# Fitting a helical minibinder to a putative pre-16S rRNA nuclease

The surface covered on this target, a putative pre-16S rRNA nuclease from Flavobacteriales, is a largely hydrophobic patch of strands and helices with charged residues around its rim. A 64-residue minibinder lays two helices and their connecting loop across it. All structures and binding effects described here come from computation, not experiment.

Target sequence: MLNKQHTKYIGIDYGKKRTGISISDHNKVISFPLDTIDTKKLMIYLEGLIPNEKIEKVIIGKPLKLNNQVHELENDIIKFIKSLKSIFPNIIIERVDERYTSKISNLIIRQSGIKQKSRMNKSIIDKISASLILESYLTMINK

Starting binder: MDEELKKRLKKSIPTYEEAIEFFEDLINDDDEDYDEETREVAKEYKKLILKRYKKIKEAKEKLQ

Predicted complex (target, then binder):
Amino acid sequence: MLNKQHTKYIGIDYGKKRTGISISDHNKVISFPLDTIDTKKLMIYLEGLIPNEKIEKVIIGKPLKLNNQVHELENDIIKFIKSLKSIFPNIIIERVDERYTSKISNLIIRQSGIKQKSRMNKSIIDKISASLILESYLTMINK
Amino acid sequence: MDEELKKRLKKSIPTYEEAIEFFEDLINDDDEDYDEETREVAKEYKKLILKRYKKIKEAKEKLQ
């Protein structure tokens, strides 16, 4: 078991193509946006991140159960979790509802077909979403 | 104070500020490219992001 005084948690907003990542402080009170990466590279990224930052828990958003695309994404997440535990047997996985992160994903999809006066780097939105996922968990456990 | 914590707080502020600006632009866009539902979702997320941004700034001030 890791020395909990120096461990951190990460939050994951898992997407088909892009994944947002957030990280906590060692006191597990504050959530920070960390990175946005290609989902295909997520395992390689975490193989470096988890030992380097001494990650104890991975908090993963749970998509809303409103349509078939949500079920397919959840199946991908389950496979990802299985792979992650195979490499890091002691890692703790927690799931939290991601209602507002699903809404923001839909907003970005609608916006991408429309040219606007300012375009935002989509990676910023993805890592903010991951930070909100992690914050939701931190708020729950620190009540 | 934790130097890692200070670095993460400082680094996070521009990220939150850019996100807030994005949603403000979307909410206030005069073009009718966005429907009312899109604007309402943007308002909801801006509120969540502003709340988090305020907490980050408060934490940064405490470490000064």

The binder's first helix runs over target F32, P33, I124, I125 and I128, and its second crosses target Y100, I104, L107 and E135. Each trial applies one or more swaps to the incumbent, the best design so far, and is judged against it.

## Trial 1: E18Q+T38E+Y45F

E18Q+T38E+Y45F leaves predicted affinity about the same. In the first helix, Q18 rests on target I124 as glutamate did. In the second, E38 turns a hydrogen bond with target R110 into a salt bridge and meets target L107, while F45 keeps target Y100 and I104 and adds L132. Binder Y34 loses target Q111, possibly offsetting these gains. The starting design remains the incumbent.

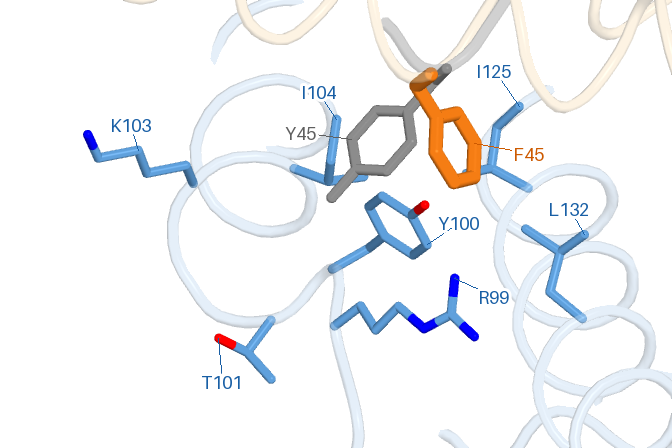
Y45F, with the old side chain in gray, the new in orange, and target residues including Y100, I104 and L132 in blue. The close-ups each come from a single predicted structure, whose polar contacts are dashed; the text follows the consensus of the predictions, so the two can differ.

## Trial 2: L5S+A19G+L48I

With L5S+A19G+L48I, predicted affinity rises. In the first helix, S5 retains leucine's contact with target F32, and position 19 still only grazes the target. In the second, I48 keeps target Y100 and also reaches L132, while binder E44 gains target Y100. Isoleucine's branching may fit this hydrophobic patch better, but no swap is tested alone. All three are carried forward.

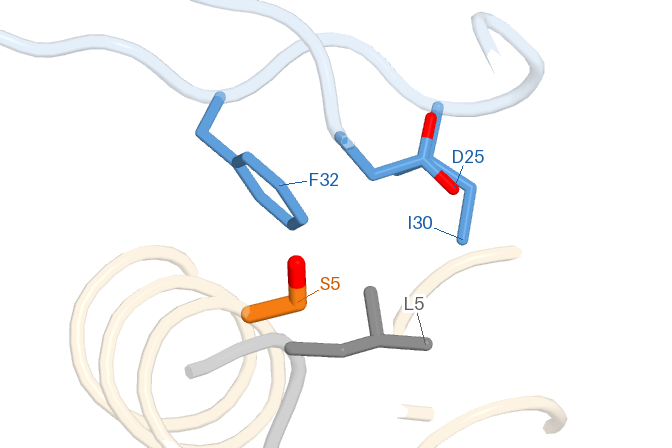
L5S beside target D25, I30 and F32.

## Trial 3: A42V

Predicted affinity falls sharply with A42V. The second-helix alanine lightly brushes target I104, whereas the valine lies near target I124 and I128 in a different binding arrangement. The likely inference is that the original fit has no room for two extra methyl groups. Alanine stays.

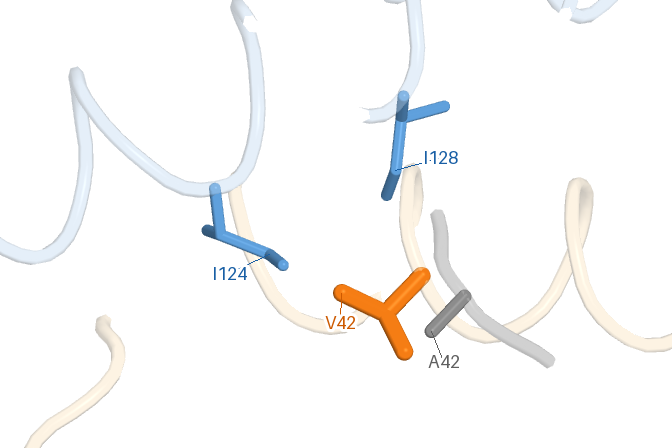
A42V near target I124 and I128, with the old binder superimposed on the new pose.

## Trial 4: R52Q

R52Q raises predicted affinity. The second-helix arginine forms a salt bridge with target E135; glutamine hydrogen-bonds to the same residue and also lies against target L132. Elsewhere, binder D2 takes over from binder E4 in pairing with target K8. A shorter polar side chain apparently suits this boundary between hydrophobic and charged surface, even at the cost of an ion pair. Q52 joins the incumbent.

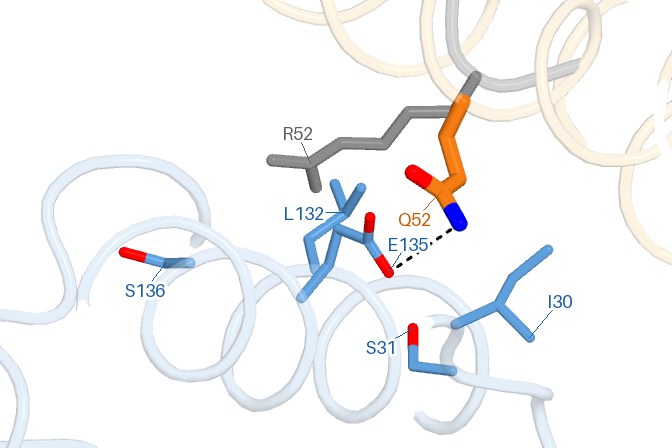
R52Q among target S31, L132 and E135.

## Trial 5: F23M+Y45F+Q52E

Predicted affinity holds steady under F23M+Y45F+Q52E. In the first helix, M23 keeps target I125 but gives up I104. F45 loses target Y100, T101 and the hydrogen bond to S129, while gaining I125. E52 sits against the same neighbours as glutamine but brings a negative charge close to target E135. The contacts do not explain why these apparent costs are tolerated. The incumbent stands.

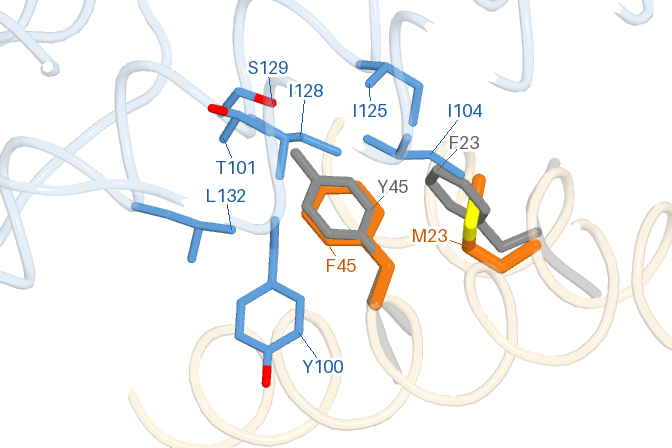
Y45F and F23M with target Y100, I104, I125 and S129.

## Trial 6: S5K+S12T+I56W

S5K+S12T+I56W brings a large fall in predicted affinity. Near the binder's N-terminus, K5 leaves target D25 and F32 for I30, which W56 also engages from the second helix. T12 settles onto target P33, but binder D2 loses target K8 and H26. Two larger side chains may crowd this end of the interface, though their separate effects are unknown. None of the swaps is kept.

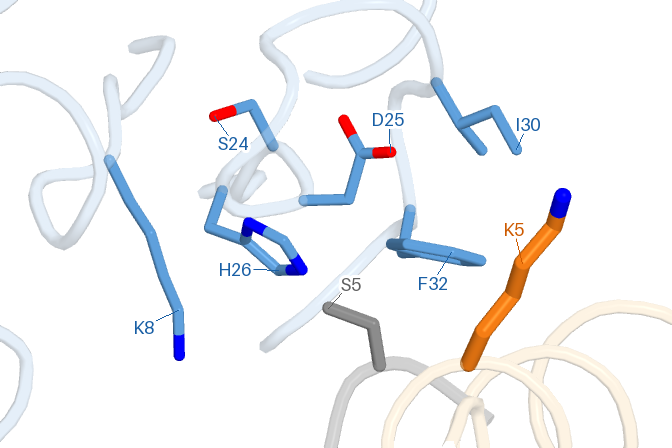
S5K amid target K8, D25, H26, I30 and F32.

## Trial 7: T15G+D29Y+Q52L

After T15G+D29Y+Q52L, predicted affinity falls steeply. First-helix T15 nestles among target P33, I124, K127 and I128, and glycine surrenders nearly all of that contact. L52 cannot hydrogen-bond to target E135 and moves to target I128, while Y29 in the loop finds target I114. The binder shifts, plausibly because two anchors are lost together, and the variant is dropped.

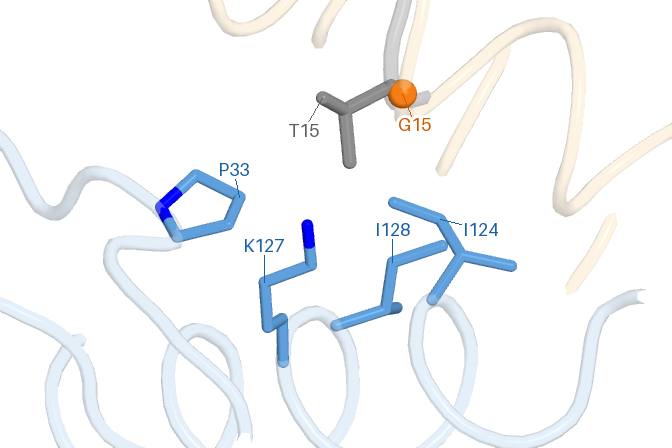
T15G facing target P33, I124, K127 and I128.

## Trial 8: T15I

T15I makes little difference to predicted affinity. Isoleucine preserves the contacts with target P33, I124 and I128 and lets go of K127. Both side chains branch at the beta carbon, so shape may matter more than threonine's hydroxyl on this mostly nonpolar surface. The incumbent keeps T15.

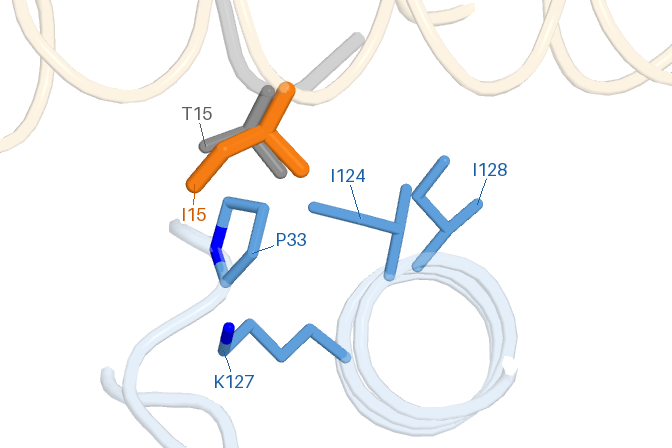
T15I against target P33, I124, K127 and I128.

## Trial 9: D29E+D31A+E32D

Predicted affinity is essentially unchanged by D29E+D31A+E32D. In the binder's loop, the longer E29 reaches target K115 for a salt bridge, A31 forfeits the bridge to target K117, and D32 has no lasting partner. One ion pair may replace the other, or such exposed pairs may contribute little. The loop stays as it was.

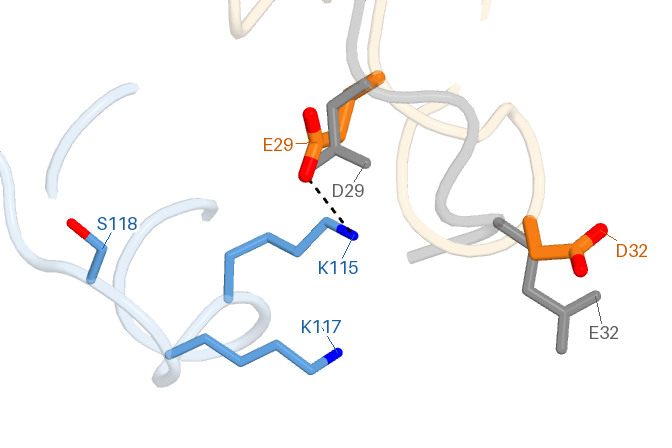
D29E and E32D near target K115, K117 and S118.

## Trial 10: E18Q+V41I+A59V

With E18Q+V41I+A59V, predicted affinity stays level. Q18 again maintains contact with target I124. In the second helix, V41 sits against target K103, I104 and L107, but the larger isoleucine only skims that region. V59 meanwhile closes on target I30 more firmly than alanine did. Loss and gain may cancel, and nothing is carried forward.

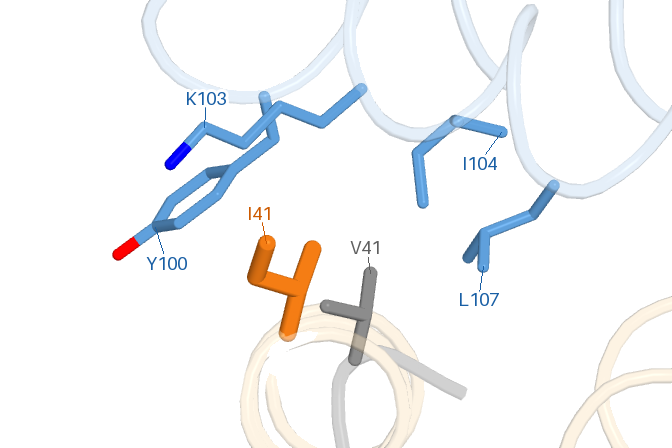
V41I beside target Y100, K103, I104 and L107.

## Trial 11: T15I+I49L

Predicted affinity falls with T15I+I49L. I15 makes the contacts it made in trial 8, and second-helix L49 touches target I128 as isoleucine did. Further along that helix, however, Q52 loses target L132 and K55 no longer leans on target E135. Since T15I alone is neutral, suspicion rests on I49L, whose different branching may alter how the helix sits. Both swaps are discarded.

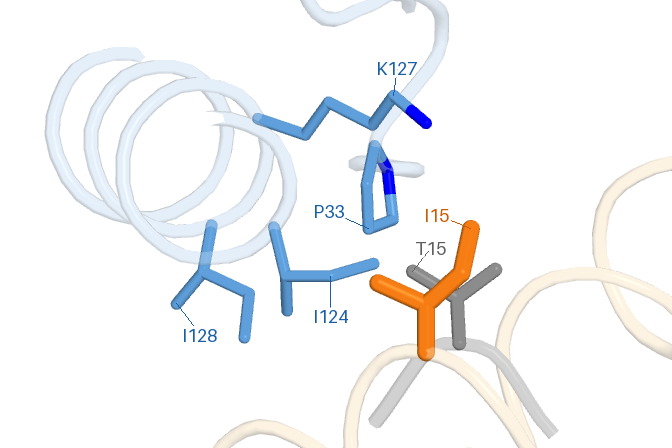
T15I with target P33, I124, K127 and I128.

## Trial 12: F23L+Y45F

F23L+Y45F has no clear effect on predicted affinity. L23, like methionine earlier, holds target I125 but not I104. F45 again trades target Y100, T101 and the S129 hydrogen bond for I125, and binder D29 and D35 gain salt bridges to target K115 and R110, respectively. The central patch seems to accept several large hydrophobic side chains. The incumbent is retained.

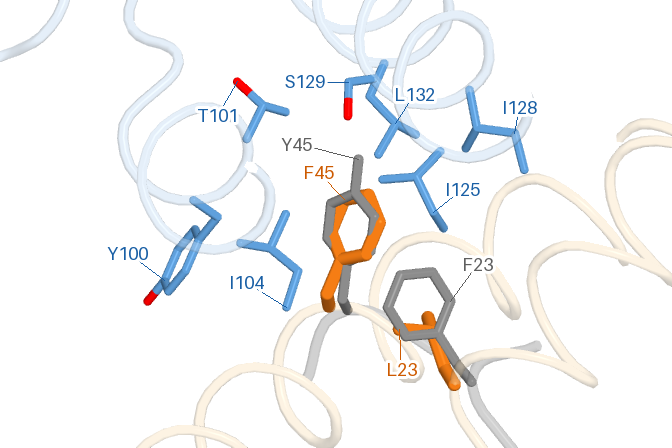
Y45F and F23L among target Y100, I104, I125 and L132.

## Trial 13: M1Y+D2Y+Y34W

Under M1Y+D2Y+Y34W, predicted affinity falls a long way. Position 1 remains marginal, but Y2 loses aspartate's salt bridge to target K8 and hydrogen bond to target H26, and binder S5 comes away from target D25 and F32. In the loop, W34 keeps target Q111 and adds R110. Binder Q52 also loses its hydrogen bond to target E135. A loosened N-terminus is a plausible but unproven cause. The swaps are set aside.

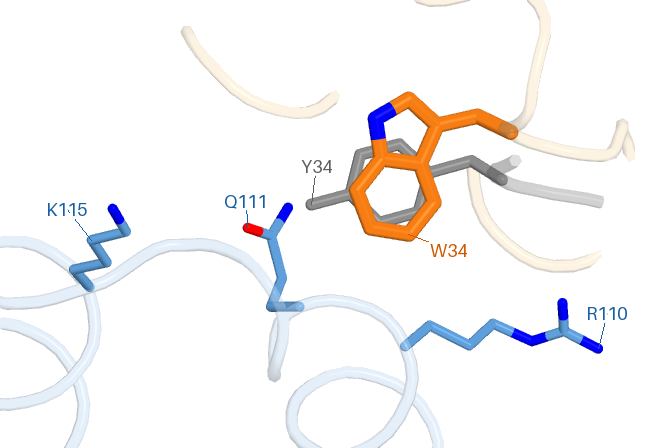
Y34W next to target R110, Q111 and K115.

## Trial 14: E32D+D33G

Predicted affinity hardly moves with E32D+D33G. Both original loop residues make only glancing contact; afterwards, D32 brushes target I114 and G33 has no stable partner. Binder D35 and T38 gain polar links to target R110, while binder V41 loses target I104. The two swapped side chains appear to matter little, and the incumbent continues.

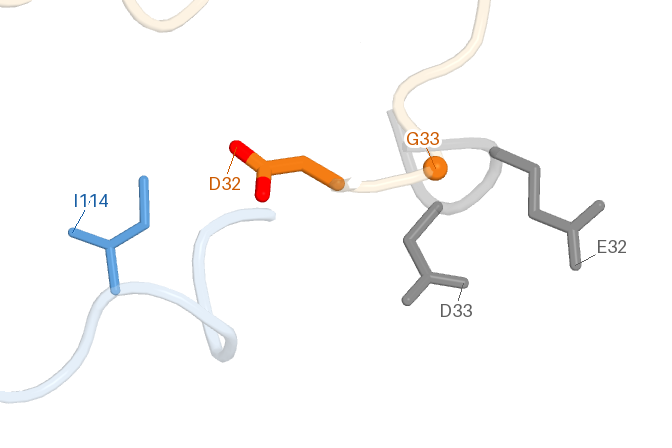
E32D and D33G near target I114, with the old binder superimposed on the new pose.

## Trial 15: F22M+I56V

F22M+I56V produces a rise in predicted affinity. In the first helix, flexible M22 keeps target M120 and I125 and exchanges I108 for N121 and I124. In the second, V56 rests on target I30, which isoleucine only grazed, and nearby Q52 gains a hydrogen bond to the backbone of target S31. Slimmer side chains may let the helices settle more closely, although neither swap is isolated. Both enter the incumbent.

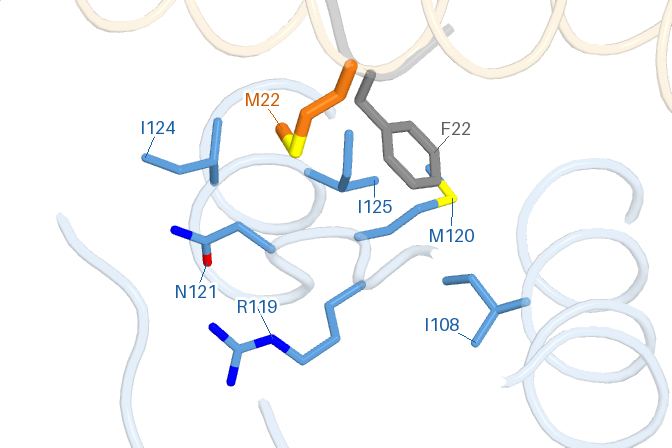
F22M among target I108, M120, N121, I124 and I125.

## Trial 16: E37Y+Q52A

E37Y+Q52A lowers predicted affinity. Second-helix position 37 goes from no lasting contact to faint ones with target K103, N106 and R110. A52 loses glutamine's hydrogen bonds to target S31 and E135 and scarcely reaches L132, while binder K55 and V56 slip off target I30. The truncation at 52 is the likelier cause, and neither swap is adopted.

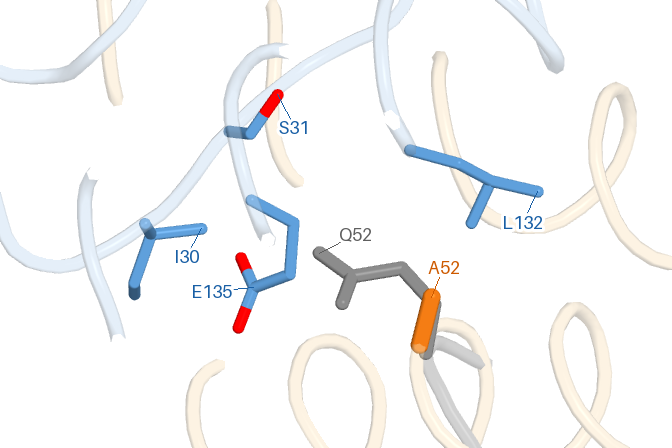
Q52A facing target I30, S31, L132 and E135.

## Trial 17: M22F+T38E

Predicted affinity is about equal after M22F+T38E. The restored phenylalanine trades target N121 and I124 for I108 and Q111, and E38 adds a salt bridge to target R110 while staying on L107. Either the bridge compensates for losing methionine, or position 22 accepts both residues similarly. The incumbent keeps M22 and T38.

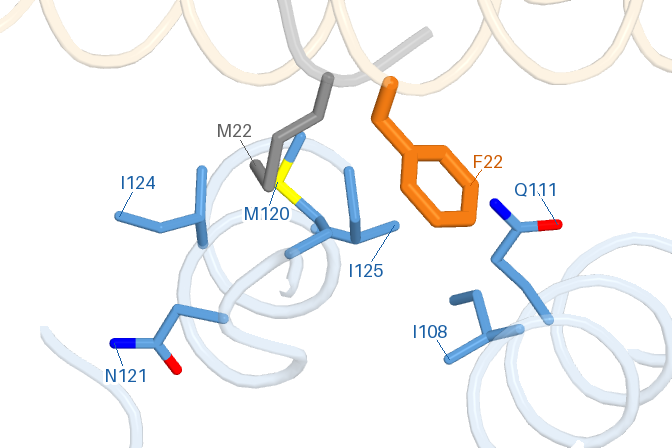
M22F with target I108, Q111, M120 and I125.

## Trial 18: R8F+K55R

With R8F+K55R, predicted affinity falls. First-helix F8 covers target I23, F32 and L34 as arginine did, but cannot form its salt bridge with target E53. R55 preserves lysine's links to target V29, I30 and E135, although binder Q52 loses its hydrogen bond to target S31. The missing polar interactions probably outweigh any relief from removing a positive charge near target K8. Neither swap is kept.

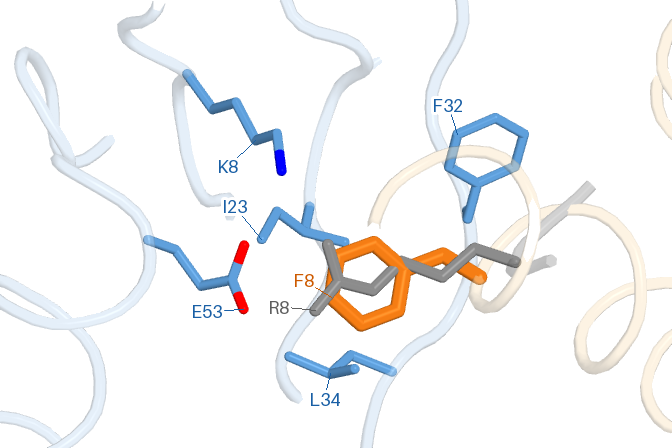
R8F among target K8, I23, F32, L34 and E53.

## The final design

The best design is the incumbent from trial 15, carrying L5S+A19G+F22M+L48I+R52Q+I56V. Its predicted affinity is far above that of the start, and its interface is modelled with confidence.

Final binder: MDEESKKRLKKSIPTYEEGIEMFEDLINDDDEDYDEETREVAKEYKKIILKQYKKVKEAKEKLQ

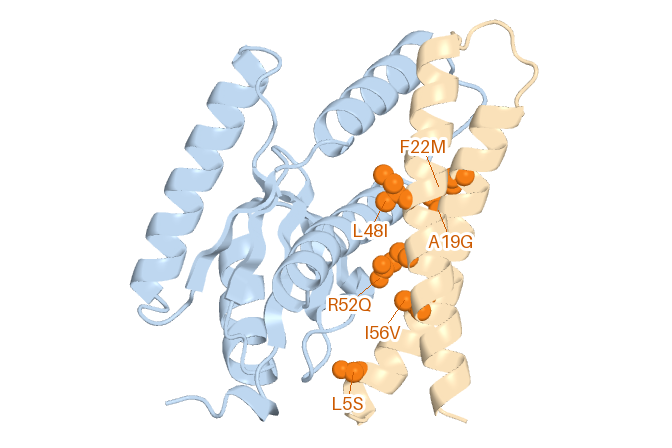
The final complex, with the target in pale blue, the binder in pale orange and side chains that differ from the start as orange spheres.

## What this target wants from a binder

The predictions favor a hydrophobic centre. Binder positions 15 and 16 cover target P33 and I128, with threonine or isoleucine at 15 and a tyrosine at 16 that also hydrogen-bonds to target S131. Positions 22, 23 and 45 take large hydrophobic side chains, with some latitude, against target I104, M120, I125 and L132. Isoleucine appears preferable to leucine at binder 48 and 49, and position 42 should stay small.

Around that centre, the favored designs place polar groups precisely: binder D2 against target K8, binder R8 across target F32 to E53, and binder Q52 between target S31 and E135. Position 52 seems to need a polar side chain of medium length more than a positive charge. Compact residues at binder 5 and 56 accompany gains, whereas extra salt bridges from the loop bring no clear benefit.

The predictions argue most directly against valine at binder 42. With less certainty, since the swaps come in groups, they also disfavor glycine at 15, nonpolar residues at 52, bulky residues at both 5 and 56, and aromatic rings in place of the charges at 2 and 8.